# Shaping a minibinder against an Eikenella DUF551 protein

The binder covers a patch of strands and loops, with a little helix, on a DUF551 domain-containing protein from Eikenella. This surface mixes positively charged side chains with nonpolar and aromatic ones.

Target sequence: MTPERIEQERNAFEGWFYENICGIQLPLNKSEIGRYCNFYTEDMFTAWCAAKSHAEQSEWISVKDRLPESSKRYLTFSSFYMRIVTAYYSVDRRMWLGVCRTDGITHWQPFPAPPTTNPAA

Starting minibinder sequence: QSFLSEYDWDELVDFFRREYGLSEDETRDLAEDYESGDLDDPELYEVLEMMFSNFKEYERRRQ

Predicted starting complex, target first:
């Protein structure tokens, strides 16, 4: 998550926290280094960001809502093929590249984390 | 290294438009990057290598 994105999430978290947890500003006060003075608030924000990152690994993102911030391969959905294809996004060129038609891409997501080598069973 | 001098530009542009949906200007930008070989992004180079290799194979089969 980029610094810019973290601050977007902070704004959302603070609105939720104010409405649902406390209704006052004091638990949201921050030190000069930008961390919450209240340790419970800081832990809750850390959990908020972790939950958001985890959920996004399994959600499709519309290219109309936002584009990738890193130049690499992504899972994409193509309206041209009506199926999932892998494509590279170039941030510098603001374009999708692949060995297929990429002009129909409507959604994307990061690749899921690879399987662990420590199985539960 | 002289990929652009070895192949017909109009045929390359037609291939890239047909197979990848790219414009001539987009194709030119990619071809310049590919020809330079000065890319600090290994994933981008790998994608470009595959795209241009497909065209090289297409041209080989037509001759």

All structures and binding outcomes here come from computation rather than experiment. Each mutant is compared with the baseline, the best design so far. The binder has 63 residues, and every residue named with a higher number belongs to the target.

## Mutant 1

In the binder, Arg18 grazes the target's Arg101, Tyr20 rests on Val99 and Cys100, Leu22 on Met95, and Met51 on Gly98. Is predicted binding preserved, improved, or reduced following R18Y/Y20N/L22M/M51T?

Greatly reduced, and the mutant cannot be placed reliably on the target. The smaller, polar Asn20 and Thr51 may cover the target's loop poorly. The starting design remains the baseline.

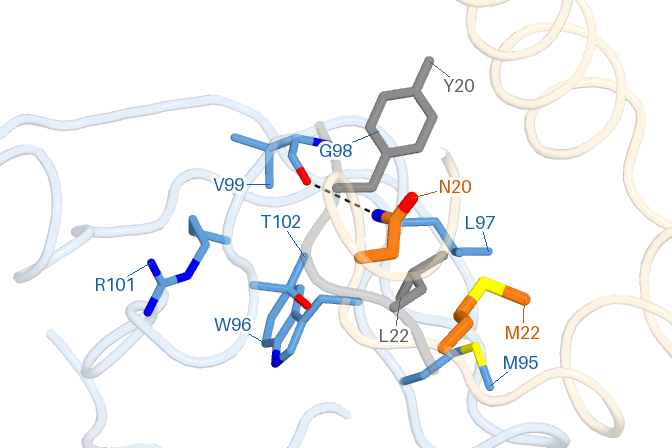
Y20N and L22M near target Met95, Val99 and Arg101, with old side chains gray, new ones orange and target residues blue. These views use one predicted model apiece and draw its polar contacts as dashes; the discussion ignores those that don't recur across predictions.

## Mutant 2

Besides Tyr20 on the target's loop, this mutant changes two glutamates in binder helix 3. Glu43 lies against Lys72 and Tyr88 and hydrogen-bonds to the Arg73 backbone, while Glu46 forms a salt bridge with Arg73. Is the binder predicted to bind better with Y20N/E43Y/E46S?

No, far worse, so the baseline stays. No dependable pose emerges. Losing both an aromatic contact and two acids beside positive target residues is a plausible cause.

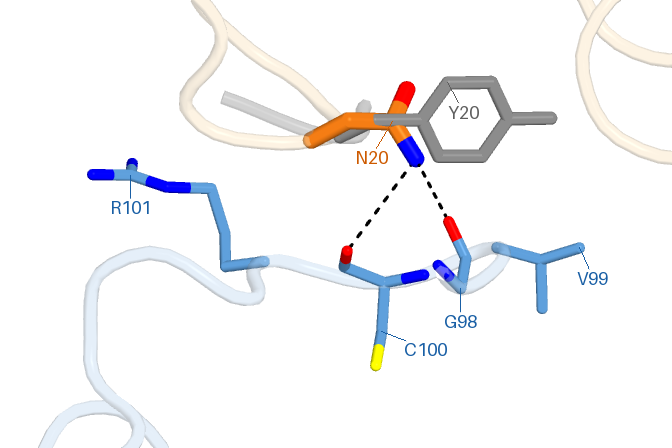
Y20N beside target Gly98, Val99, Cys100 and Arg101.

## Mutant 3

The binder's Glu19 shares a backbone hydrogen bond with Arg101, Glu26 touches Met95, and Met51 touches Gly98. Glu24 has no lasting contact. How does E19Q/E24R/E26Q/M51Q alter the way the binder recognises the target?

Predicted recognition worsens sharply, and the mutant is set aside. Its placement is uncertain, but a less negative binder may be less attracted to this patch, and glutamine may cover Gly98 less well than methionine.

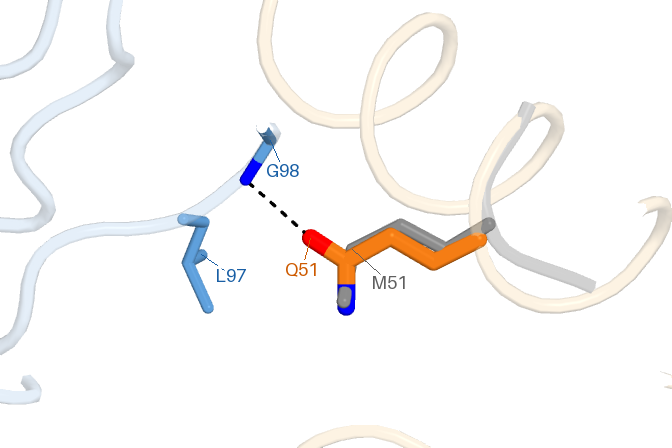
M51Q beside target Leu97 and Gly98.

## Mutant 4

Binder residues Glu19 and Tyr20 meet the target's loop, Leu30 in helix 2 sits on Leu97, and Glu43 contacts Lys72, Arg73 and Tyr88. True or false: with E19N/Y20N/L30P/E43F, the binder is no longer predicted to bind as well as the baseline?

True, it is expected to bind far less well and is dropped. There is no trustworthy pose to inspect. Proline lacks the backbone hydrogen that a helix relies on, so Pro30 could distort the binder on top of the other changes.

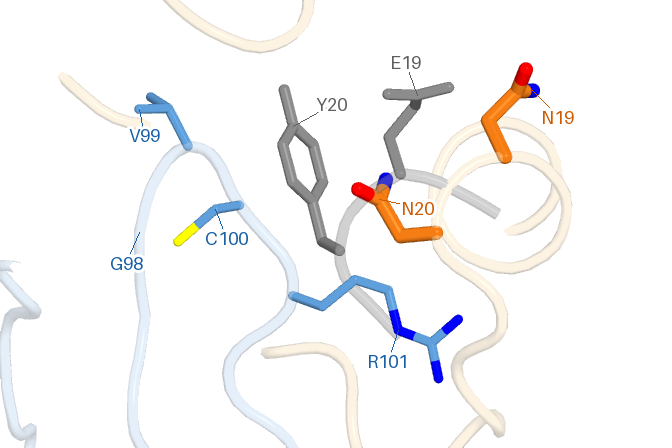
Y20N and E19N, overlaid on the baseline's pose, near target Val99, Cys100 and Arg101.

## Mutant 5

Along binder helix 3, Glu43 meets Lys72, Arg73 and Tyr88, Met50 lies on Val99, and Met51 on Gly98. If E43M/M50S/M51I were made, would binding suffer?

Yes, predicted binding would suffer, and the baseline holds. The new contacts are unclear, though serine is probably too short to replace Met50, and Met43 gives up a negative charge near the target's lysine and arginine.

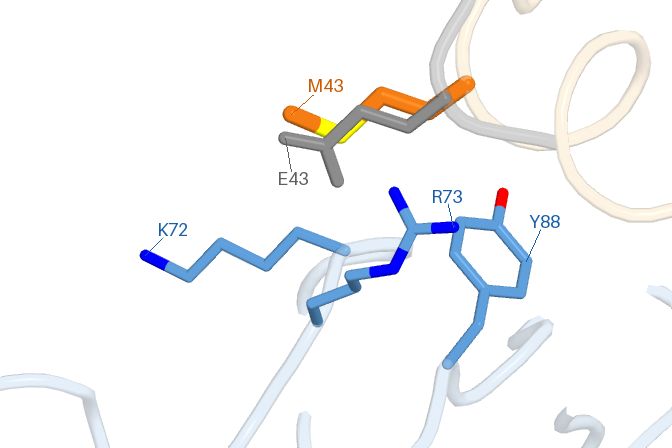
E43M beside target Lys72, Arg73 and Tyr88.

## Mutant 6

At the end of binder helix 1, Glu19 bonds to the Arg101 backbone and Tyr20 covers Val99 and Cys100. Gly21, in the next loop, brushes Arg101 and Asp103. Would swapping the baseline for the E19M/Y20F/G21D mutant improve our hit?

No, it is a large predicted setback, with no settled pose. Glycine allows turns that other residues strain to make, so Asp21 may disturb the loop, but the three substitutions cannot be judged separately.

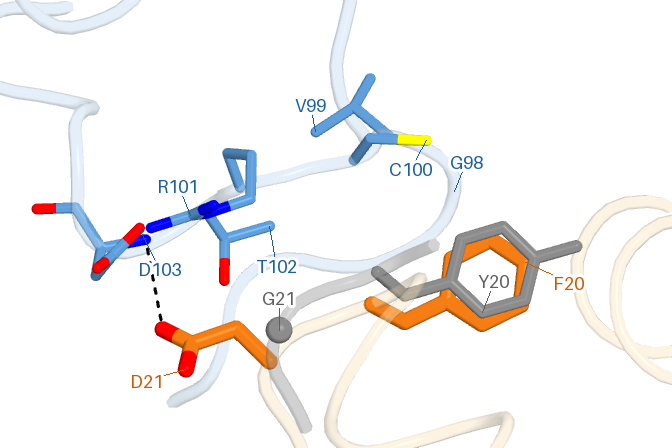
Y20F and G21D beside the target loop from Gly98 to Asp103.

## Mutant 7

The binder's Glu19 bonds to Arg101, Asp33 forms a salt bridge with Arg93, and loop residue Asp41 hydrogen-bonds to Tyr88, which Glu43 also touches. Is computed binding preserved, improved, or reduced following E19D/D33G/D41L/E43D?

Reduced by a wide margin, leaving the baseline in place. The complex is too uncertain to read, but glycine cannot form the salt bridge, nor can a leucine side chain form the hydrogen bond. Both losses may matter.

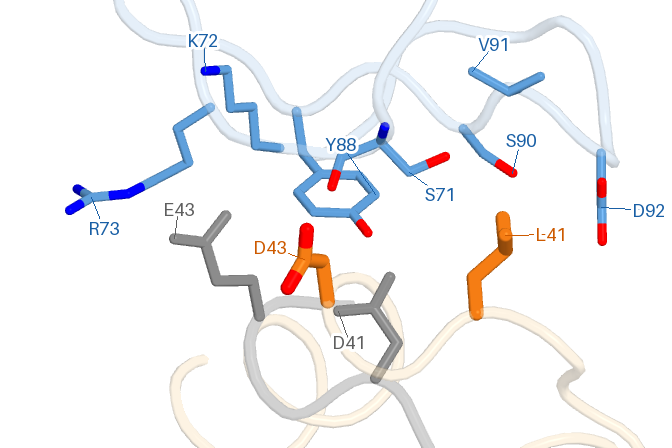
E43D and D41L near target Lys72, Arg73, Tyr88 and Ser90.

## Mutant 8

In the binder, Gly21 skims Arg101 and Asp103, Glu26 leans on Met95, and Asp41 and Glu43 both meet Tyr88. Is the binder expected to bind better with G21N/E26F/D41S/E43Q?

No, much worse, and nothing is kept. No convincing pose is found. Removing three acids may weaken attraction to the positive surface.

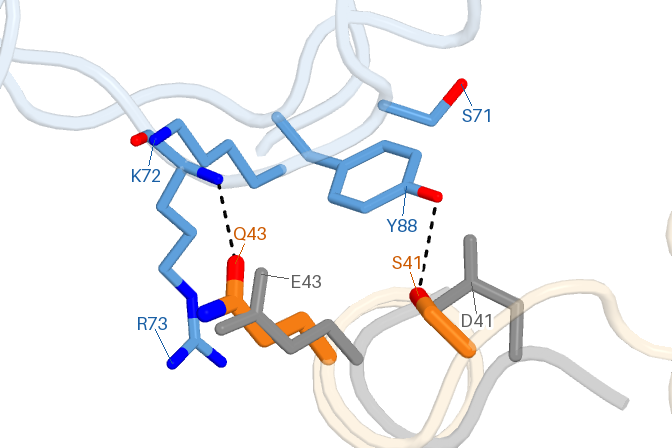
E43Q and D41S near target Ser71, Lys72, Arg73 and Tyr88.

## Mutant 9

The binder's Ser5 makes no steady contact, Tyr20 covers Val99 and Cys100, and Leu44 in helix 3 rests on Tyr88. How does S5R/Y20F/L44E alter recognition of the target?

Predicted recognition improves greatly, and this mutant becomes the baseline. Glu44 still lies against Tyr88 and adds a salt bridge to Arg93. Phe20 keeps the tyrosine's contacts and gains a backbone hydrogen bond with Thr102, while Arg5 finds no regular partner.

Elsewhere, Asp29 now pairs with Arg93, Asp33 presses against that arginine, and Leu30 reaches Met95, although Glu43 loses its bond to the Arg73 backbone. Glutamate probably suits position 44 because its carbon stem can lie on a ring while its tip meets a positive charge. The credit, however, belongs to the three substitutions as a group.

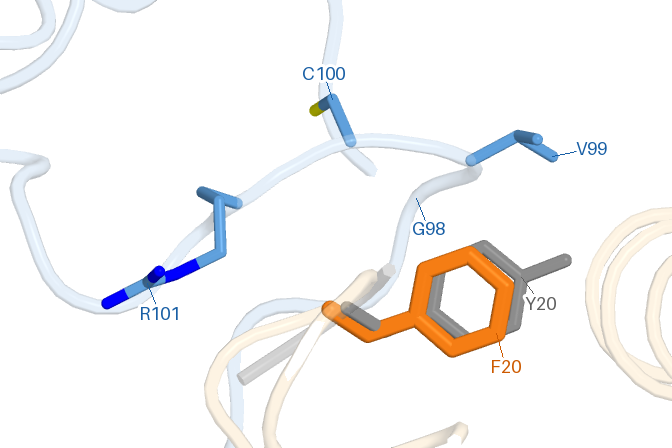
Y20F beside target Gly98, Val99, Cys100 and Arg101.

## Mutant 10

Glu26 in binder helix 2 touches Met95, whereas Ser53 and Glu59 in helix 3 have no consistent target contact. True or false: with E26Q/S53N/E59V, predicted binding falls short of the baseline?

False; it is predicted to bind about as well, and the baseline is retained. Gln26 still touches Met95, which suggests that this contact depends more on side-chain shape than on charge.

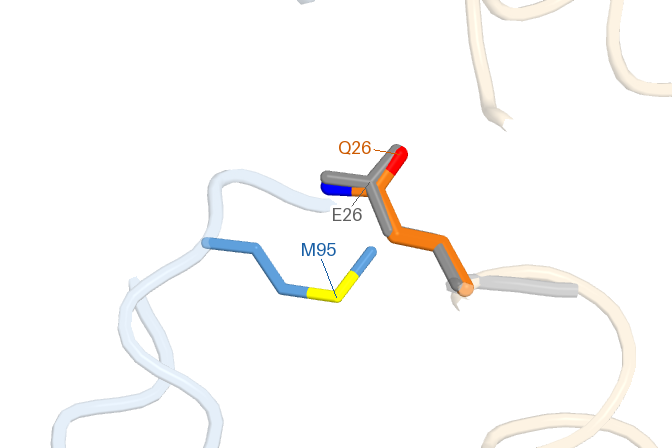
E26Q beside target Met95.

## Mutant 11

The binder's Glu19 now only brushes Cys100 and Arg101. Leu30 nestles among Arg93, Met95 and Leu97, and Glu44 engages Tyr88 and Arg93. If E19V/L30Y/E44Q were made, would binding suffer?

Yes, modelled binding would suffer badly, so the mutant is discarded. It has no reliable pose. Tyrosine may be too bulky for the leucine's place, and neutral Gln44 cannot form a salt bridge.

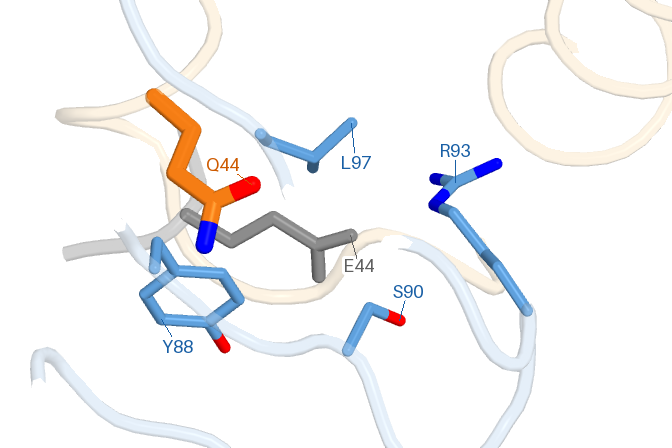
E44Q, overlaid on the baseline's pose, near target Tyr88, Ser90, Arg93 and Leu97.

## Mutant 12

Arg17 in binder helix 1 lightly touches Arg101. In helix 2, Leu30 contacts Arg93, Met95 and Leu97, and Asp33 pairs with Arg93. Would trading the baseline for R17K/L30D/D33N improve our hit?

No, the prediction is a severe setback, with no clear placement. Asp30 would put a charge against nonpolar side chains, while Asn33 removes one from beside Arg93. An acid's location seems to matter, beyond its contribution to overall charge.

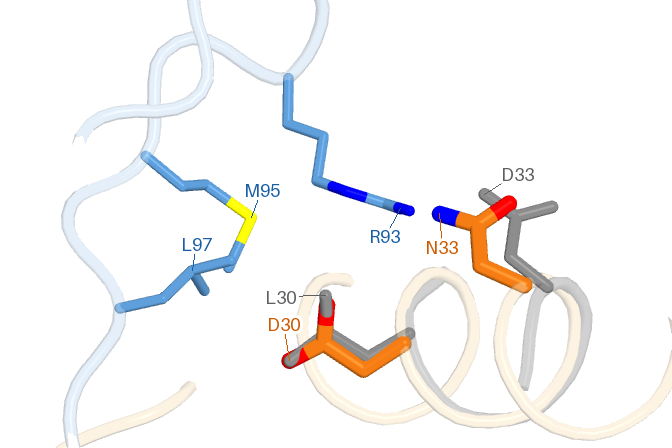
L30D and D33N, overlaid on the baseline's pose, near target Arg93, Met95 and Leu97.

## Mutant 13

The binder's Phe20 meets Val99, Cys100 and Thr102, Leu22 touches Met95, and Glu44 engages Tyr88 and Arg93. Ser53 has no steady partner. Is predicted binding preserved, improved, or reduced following F20Y/L22F/E44L/S53N?

Strongly reduced, and the baseline stands. Tyr20 keeps those contacts and adds Gly98, so the Thr102 backbone bond does not require phenylalanine. Phe22 reaches Leu97 as well as Met95. Leu44 retains Tyr88 but loses the salt bridge, and Leu30 and Asp33 stop packing against Arg93, though Asp29 starts to. A looser hold on Arg93 may outweigh the added nonpolar contact.

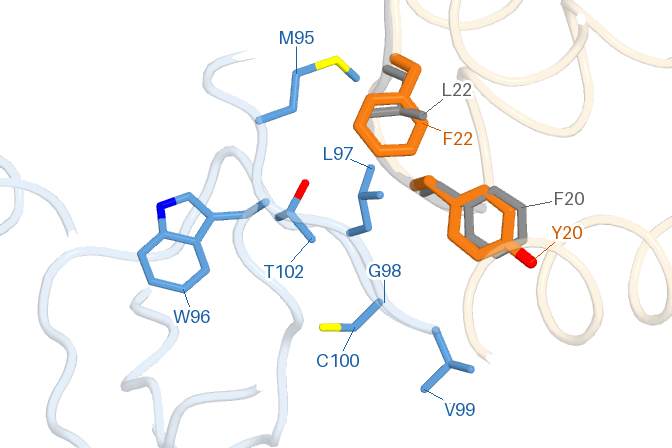
F20Y and L22F near target Met95, Leu97, Val99, Cys100 and Thr102.

## Mutant 14

The binder's Arg17 and Arg18 only graze Arg101. Glu43 and Glu44 both lie on Tyr88 and form salt bridges with Arg73 and Arg93, respectively. Is the binder predicted to bind better with R17L/R18D/E43Y/E44Y?

No, far worse, so these substitutions are left behind. Leu17 and Asp18 remain marginal. Both tyrosines touch Tyr88, Tyr44 and Met51 reach Leu97, and Asp29 leans on Arg93. However, both glutamate salt bridges disappear, Phe20 leaves Cys100, and Leu30 and Asp33 lose their packing with Arg93. Aromatic bulk appears to be a poor replacement for charge pairing here.

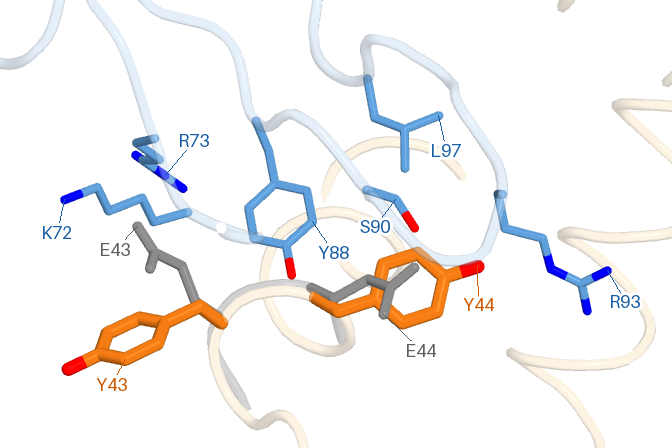
E44Y and E43Y near target Arg73, Tyr88, Arg93 and Leu97.

## Mutant 15

In the binder, Asp29 pairs with Arg93, Met50 rests on Val99, and Met51 skims Leu97, Gly98 and Val99. How does D29Q/M50F/M51R alter recognition of the target?

Computed recognition worsens greatly, and the baseline is unchanged. Without a dependable pose the cause is uncertain, but Gln29 gives up a salt bridge and Arg51 would bring a charge to a nonpolar stretch.

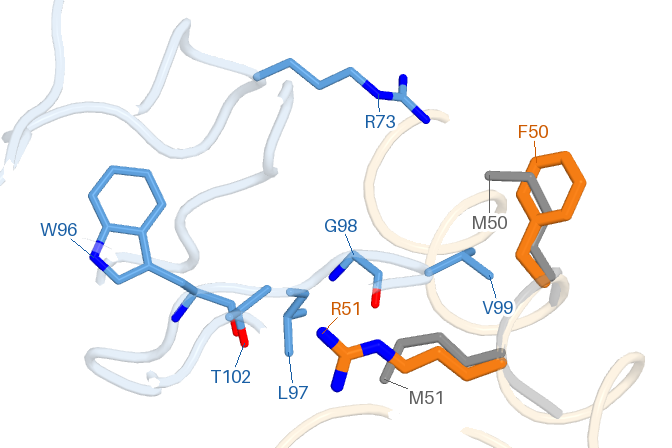
M50F and M51R, overlaid on the baseline's pose, near target Arg73, Leu97, Gly98 and Val99.

## Mutant 16

The binder's Glu26 touches Met95, and loop residue Leu39 just reaches Arg93. Glu32 in helix 2 and Glu49 in helix 3 make no lasting contact. True or false: with E26Q/E32R/L39I/E49D, the binder is no longer expected to bind as well as the baseline?

False; it is predicted to bind better and becomes the baseline. Gln26 stays on Met95, Ile39 remains marginal, and Arg32 and Asp49 have no steady partners. Elsewhere, Leu48 settles on Leu97 and Met51 on Gly98. The substituted residues' own contacts do not explain the gain, though a small shift of helix 3 might.

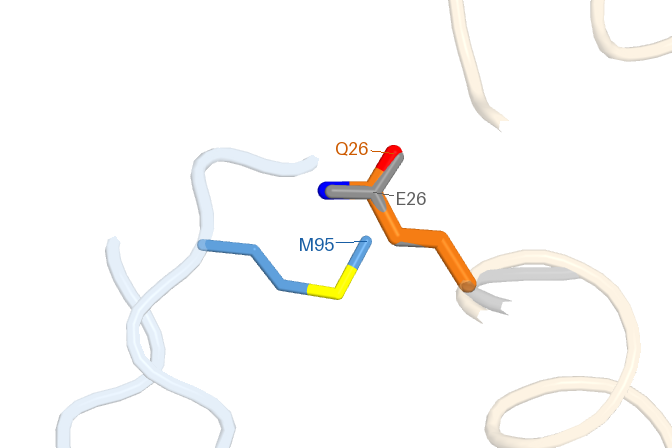
E26Q next to target Met95.

## What does this target want from a binder?

The best design carries S5R/Y20F/L44E and E26Q/E32R/L39I/E49D. It has a confidently modelled interface and is predicted to bind far better than the starting design.

Final sequence: QSFLREYDWDELVDFFRREFGLSEDQTRDLARDYESGDIDDPEEYEVLDMMFSNFKEYERRRQ

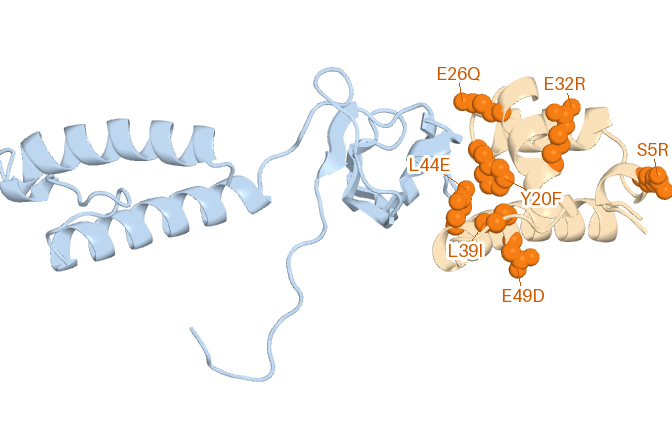
The whole final complex, with the target pale blue, the binder pale orange and side chains that differ from the start as orange spheres.

The predictions favor acids facing the target's arginines: binder Asp29, Asp33 and Glu44 around Arg93, and Glu43 at Arg73. Both glutamates also lie against Tyr88, which Asp41 hydrogen-bonds.

Alongside these, they favor nonpolar cover for the target stretch from Met95 to Cys100. Binder Leu22 and Leu30 meet Met95, while Leu30, Val47 and Leu48 surround Leu97. Met51 lies on Gly98, and Phe20 covers Val99 and Cys100 while its backbone bonds to Thr102. Position 26 accepts either glutamate or glutamine.

They disfavor designs that trade the arginine-facing acids for neutral or aromatic residues, put asparagine at position 20, replace Leu30 with proline, tyrosine or aspartate, or make position 51 polar or charged. Every mutant combines several substitutions, so each of these preferences remains an inference.